# Designing a helical minibinder against MxaD

MxaD is a bacterial protein associated with methanol oxidation. The site addressed here comprised a helix near its C-terminus and the neighboring loops and strands.

Target sequence: MLNRLTAGWWPRLLTVLALGALVAWPAQAHGPTRQKVVETITIDAPAATVWARIKNFDALKDWHPAVATSPADKGNAEGSVRQVGLKGGGALVESLERYDDAAMRYSYRAKDGGALPVTNYTSTISVSGTGATATVEWRGAFYRAYPNNDPPPDKNDEAAVKAVTGVYQSGLANLKKLVEGK

Starting binder, 65 residues: SEEEKKKEIKKMVKNMKKVGKEYFKDEKKYQAYVKKLEEYAKEGSIAGLIAHWFYSLAEQVKANQ

This is the structural model for those sequences.
């Protein structure tokens, strides 16, 4: 009776603790930290005007300065797959998860980050505002590409955050330029 | 293969130089950008090339507004 209640080496409790530790493992010990990037820009134009530029899932090539091609096999239908070819080389394959034209928002994901040093990438882009000014918000959540401890510098958290930040900032800055006519 | 990777990196640097010429207005800054591309290429770091390229592009698009 005492060996069942005392701390330490309970044979049956060690078996249960081992299984319990195994169950707890996936949540705690070795996963990389989920990273988030949120970028916003204010554009001197009505929200509907801005949304018109970006609303089509396949229109990325028309406003993002790094994108050479961006066909989407089902247009704006949920489950549509966008094949993004980058001007600098490399590609991204992204699936449209949710599309809401009335809310001026869509979300998409990529399991494999392709050319970006990320994994399990999700993203939402949206337009809001009233009158003559709009805000575009582009947000992402992802993990670094190298999942284990001691990631190499080009596949660590900083590299992942820097790459996604670069994508969002360059795209939003160019969108502002295009819409405002600068 | 290793040879295919080297070929890919060479093509990426060439393309990133070409795109960069459209956005960099300061020749000294452009040369620094190219130098860093070549450093990542020497390291075989495709992820480093991509991150540097996107960040530099964002920096220049914002500076040109």
């Amino acid at each position: 009776m005492l060996n069942r209640l005392t701390a330490g080496w309970w044979p049956r409790l060690l078996t249960v603790l081992a299984l319990g530790a195994l169950v707890a493992w996936p949540a705690q010990a070795h996963g990389p930290t989920r990273q988030k990037v949120v970028e916003t820009i204010t554009i001197d134009a009505p929200a509907a005007t801005v949304w018109a530029r970006i609303k089509n899932f396949d229109a990325l090539k028309d406003w993002h300065p790094a994108v050479a091609t961006s066909p989407a096999d089902k247009g704006n239908a949920e489950g549509s797959v966008r094949q993004v070819g980058l001007k600098g080389g490399g590609a991204l394959v992204e699936s449209l998860e949710r599309y809401d034209d009335a809310a001026m928002r869509y979300s998409y994901r990529a399991k494999d980050g392709g050319a970006l040093p990320v994994t399990n990438y999700t993203s939402t882009i949206s337009v809001s505002g009233t009158g003559a000014t709009a805000t575009v918000e582009w947000r992402g959540a992802f993990y670094r590409a190298y999942p284990n401890n001691d990631p190499p510098p080009d596949k660590n958290d900083e590299a992942a955050v820097k790459a996604v930040t670069g994508v969002y900032q360059s795209g939003l800055a160019n969108l502002k330029k295009l819409v405002e006519g600068k | 293969s290793e040879e295919e990777k080297k070929k890919e990196i060479k093509k990426m640097v060439k393309n990133m130089k070409k795109v960069g010429k459209e956005y960099f207005k300061d020749e000294k800054k452009y040369q620094a950008y190219v130098k860093k591309l070549e450093e990542y290429a020497k390291e075989g770091s495709i992820a480093g090339l991509i991150a540097h390229w996107f960040y530099s592009l964002a920096e220049q698009v914002k500076a040109n507004q």

The binder's third helix lay against the MxaD helix spanning K162 to K177, while its first helix reached MxaD's P65, K87 and G88. All structures and effects on binding were computed, and none was tested experimentally. Each candidate was compared with the parent sequence, the best design up to that point. Substitutions always refer to the binder.

## The third helix and the flanking loops

The first candidate, G48R+A58P+K62R, was far inferior by the score. R48 reached the target's D154, but R62 lost the contact with target A173, and binder F54 left target H64. P58 still met MxaD's Q169 and S170. Proline lacks the backbone NH that a helix needs, making it a plausible but unproven culprit.

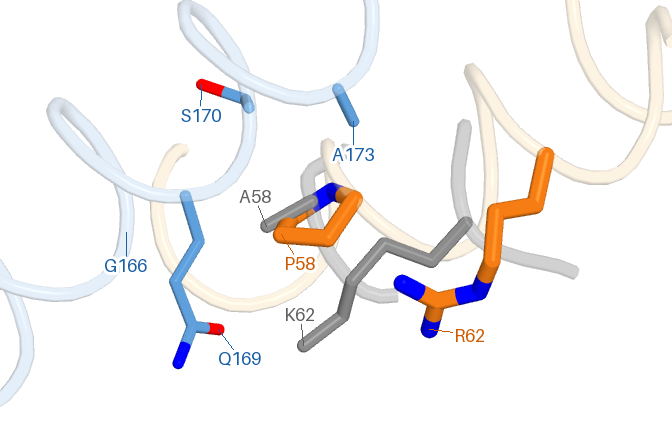
A58P and K62R near MxaD's G166, Q169, S170 and A173, with old side chains gray, new ones orange and target residues blue. Each close-up shows one of several predicted models, with close polar atoms joined by dashes; some don't hold up in repeat predictions, and the text doesn't count them.

G48K+F54R was predicted to be severely damaging. No reliable binding arrangement emerged, so the new contacts were unknown. F54 had rested on the target's H64, A66, G166 and V167, and a charge on this largely nonpolar patch was probably costly, though K48 may have contributed.

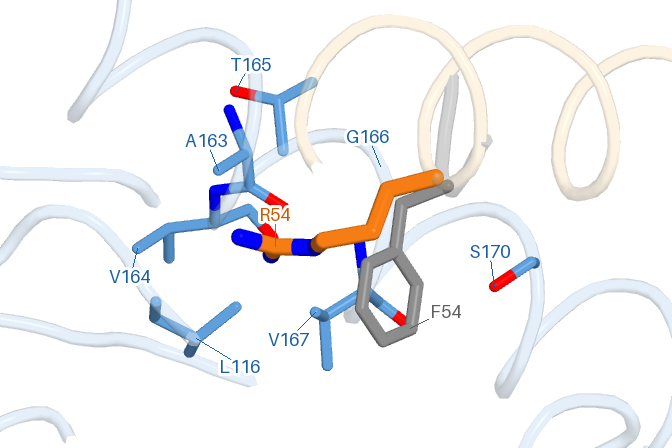
F54R laid onto the parent's pose, near target A163, G166 and V167.

With A47R+Q65N, the design was inferior by the score. A47 had touched target D154, whereas arginine hydrogen-bonded to the backbone of target G114 and L116 and lay against L116 and P117. It also approached MxaD's K155, and repulsion may have outweighed those gains. N65 preserved the hydrogen bond to the target's A173 backbone.

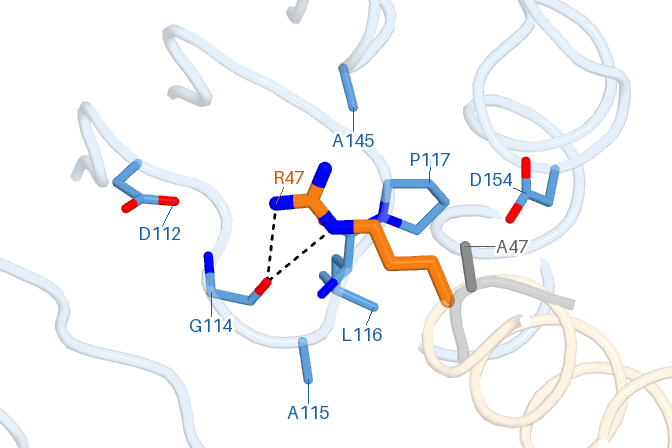
A47R beside target G114, L116, P117 and D154.

Y23M+W53N was predicted to be damaging. Y23 had contacted target P65, and W53 had covered target A66, L86, K87 and G88. Neither replacement held a steady contact, suggesting that lost aromatic surface was the cost. The starting design remained the parent sequence.

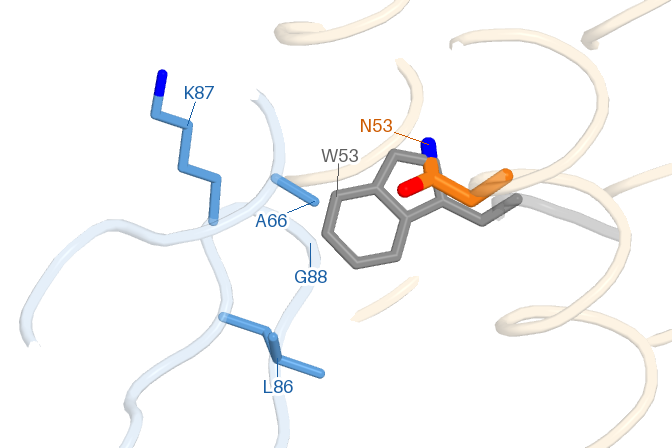
W53N opposite target A66, L86, K87 and G88.

## Along the MxaD helix

The single substitution Y55N proved superior by the score and was carried forward. Tyrosine had leaned on target K162, while asparagine only grazed K162 and G166. The contacts did not explain the gain, though a smaller side chain may have let the helices settle together more easily.

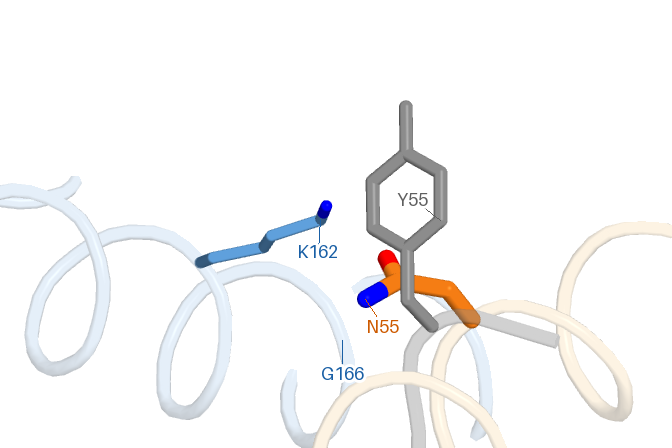
Y55N beside target K162 and G166.

F54H+K62Y was predicted to be strongly damaging. H54 kept target G166 and V167 but lost H64, A66 and L86. Y62 retained target A173 and added I41. The more polar histidine seemed a poor match for the nonpolar patch, although its effect was not isolated.

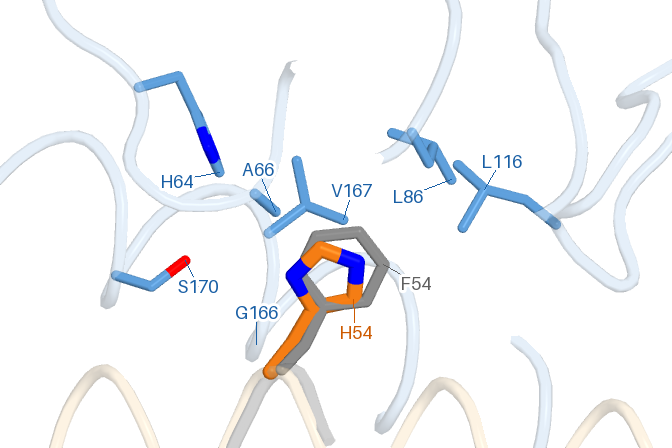
F54H among target H64, A66, L86, G166 and V167.

The candidate A47V+A51L+Q65E was far inferior by the score. V47 kept the parent's contacts with target P117 and D154, L51 added target A163 to K162, and binder M12 reached target G88. E65 gave up the hydrogen bond to target A173 and exchanged K177 for K176, close to the negative E180. Charge repulsion or crowding at the former alanines could have been responsible.

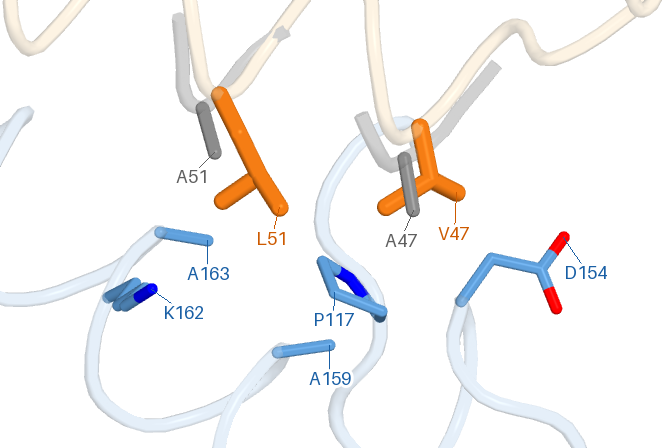
A51L and A47V near target P117, D154, K162 and A163.

For W53T+K62N+Q65L, the prediction was a damaging effect. T53 lost the tryptophan's hold on the target, and N62 hardly reached target A173. L65 lay against MxaD's A173, K176 and K177 without the hydrogen bond. Gains elsewhere, including a hydrogen bond from binder S45 to target D154, apparently did not compensate.

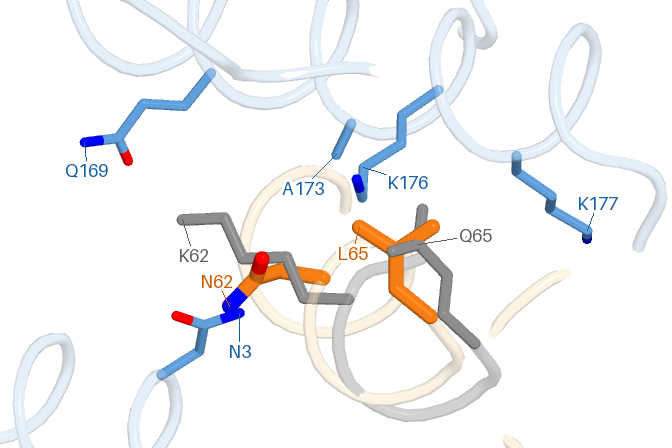
Q65L and K62N near target Q169, A173, K176 and K177.

A58V alone was predicted to be highly damaging. Valine added target G166 to alanine's contacts with Q169 and S170, yet binder F54 lost target H64 and binder K62 lost target A173. The branched side chain probably wedged the helices apart, showing how a local gain in contact can disturb packing on either side.

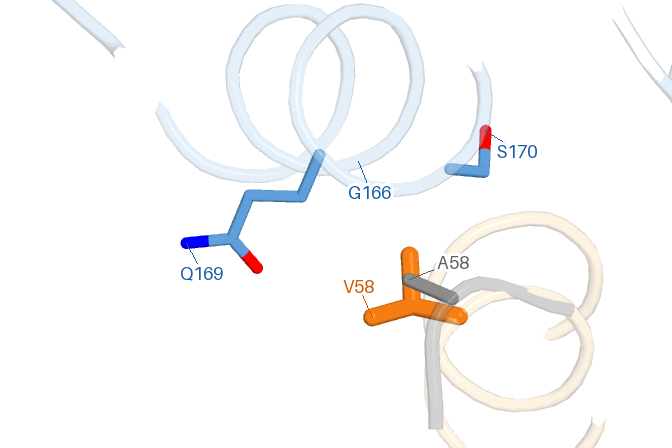
A58V facing target G166, Q169 and S170.

V61I+K62R was superior by the score, and both substitutions entered the parent sequence. Isoleucine kept target A173 and N174 and extended to P65, bridging the helix and a loop. Arginine retained target A173 and hydrogen-bonded to Q169. Either change could have supplied the gain.

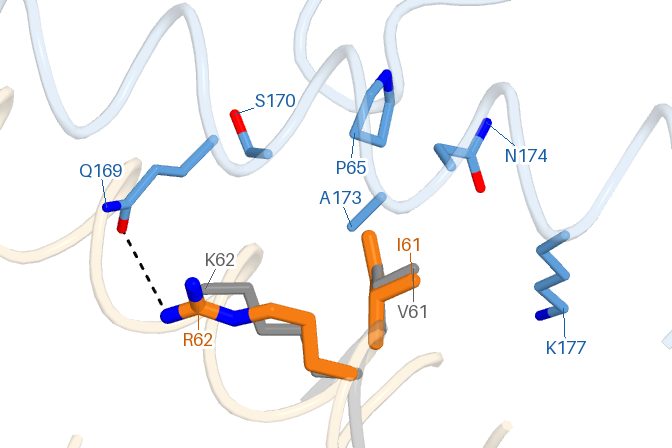
V61I and K62R near target P65, Q169, A173 and N174.

## The nonpolar patch and the interface edges

A51D+F54N came out far inferior by the score. The complex could not be modeled with confidence. A51 had sat against target K162 and A163, and F54 against the patch around A66 and V167. Polar groups in these close-packed places would likely have shed water without finding adequate partners.

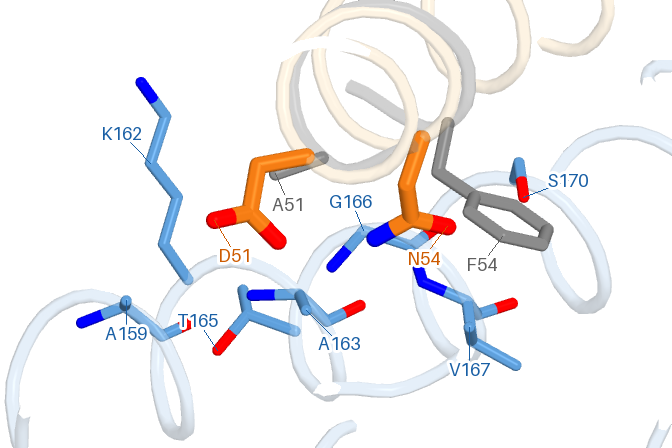
F54N and A51D laid onto the parent's pose, near target K162, A163, G166 and V167.

V19I+E43Q+F54I was predicted to be advantageous and became the parent sequence. I19 still touched target K87, and position 43 remained without steady target contact. I54 kept target A66, G166 and V167 while releasing H64 and L86. Binder N55 now packed against target K162 and binder L57 against P65, while binder A47 left D154. A compact hydrophobe may have seated the helix better, but no substitution could be credited individually.

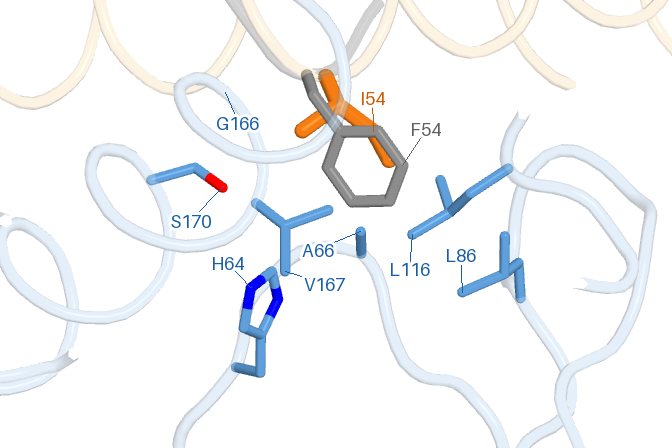
F54I among target H64, A66, L86, G166 and V167.

R62G left the score essentially unchanged and was not adopted. Glycine lost the hydrogen bond to target Q169 and only brushed A173, while binder Q65 gained contact with target K176. That hydrogen bond therefore appeared dispensable.

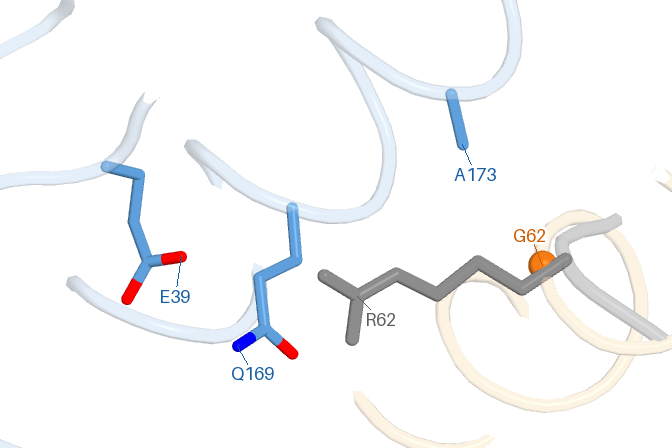
R62G near target Q169 and A173.

N15T+Q65Y was predicted to be tolerated, without benefit, so the parent sequence stood. N15 had packed against target G88, whereas threonine only skimmed K87 and G88. Y65 traded the hydrogen bond to the target's A173 backbone for bonds to the K176 backbone and E180, also touching K177 and K182. Extra contacts at a chain end may be worth little, or T15 may have offset them.

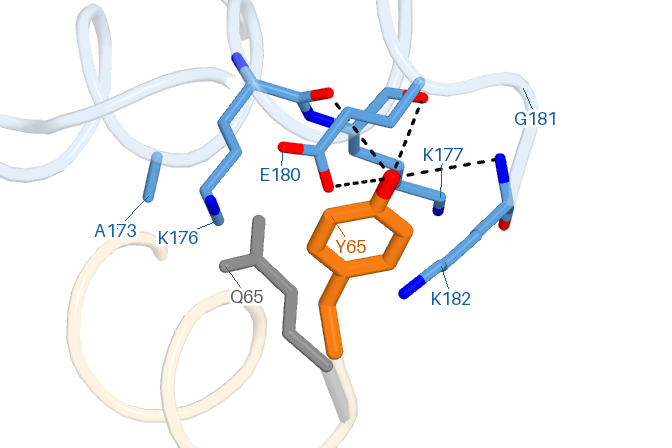
Q65Y near target A173, K176, K177, E180 and K182.

W53F+L57I+Q60M was inferior by the score. Of the tryptophan's target partners, F53 kept only G88. I57 held target P65 but lost A66, M60 made no steady contact, like the glutamine before it, and binder N15 left target G88. Thinner coverage of these loops was the likely cost.

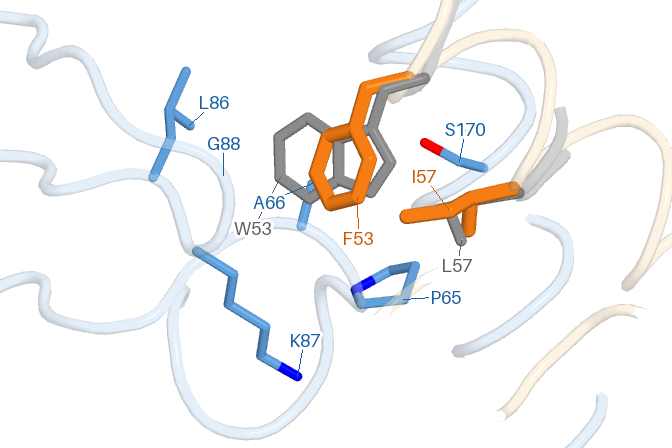
W53F and L57I beside target P65, A66, L86, K87 and G88.

## The interface as a whole

The best design carried V19I+E43Q+F54I+Y55N+V61I+K62R. It was far superior to the start by the score, and its interface was predicted with confidence.

Final binder: SEEEKKKEIKKMVKNMKKIGKEYFKDEKKYQAYVKKLEEYAKQGSIAGLIAHWINSLAEQIRANQ

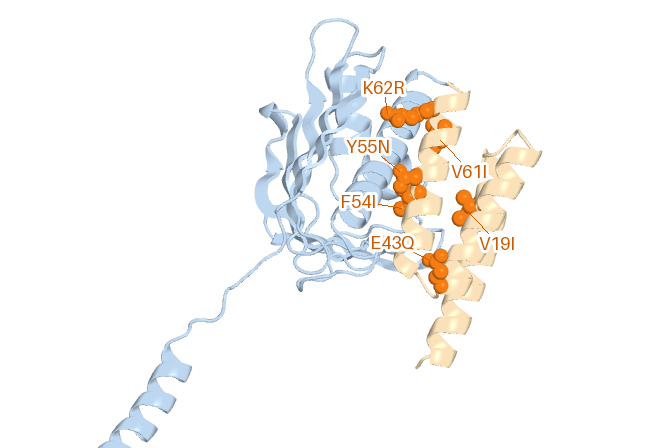
The final complex, with MxaD pale blue, the binder pale orange and side chains that differ from the start as orange spheres.

The predictions favored a largely nonpolar face on the binder's third helix. W53 covered MxaD's A66 and L86 to G88, and every candidate with a smaller residue there fared worse, though always alongside other substitutions. Position 54 suited a hydrophobe, isoleucine in the best design, against target A66, G166 and V167. L57 and I61 extended this face to target P65, with I61 also meeting A173 and N174.

Near the target helix, modest size was favored: alanine at binder position 58, probably also at 47 and 51, and asparagine over tyrosine at 55, where it ultimately hydrogen-bonded to the target's K162 backbone. Binder positions 62 and 65 appeared more permissive. The predictions argued against bulk or proline at 58 and, less directly, against polar residues at 54 or charges placed near MxaD's like-charged K155 and E180.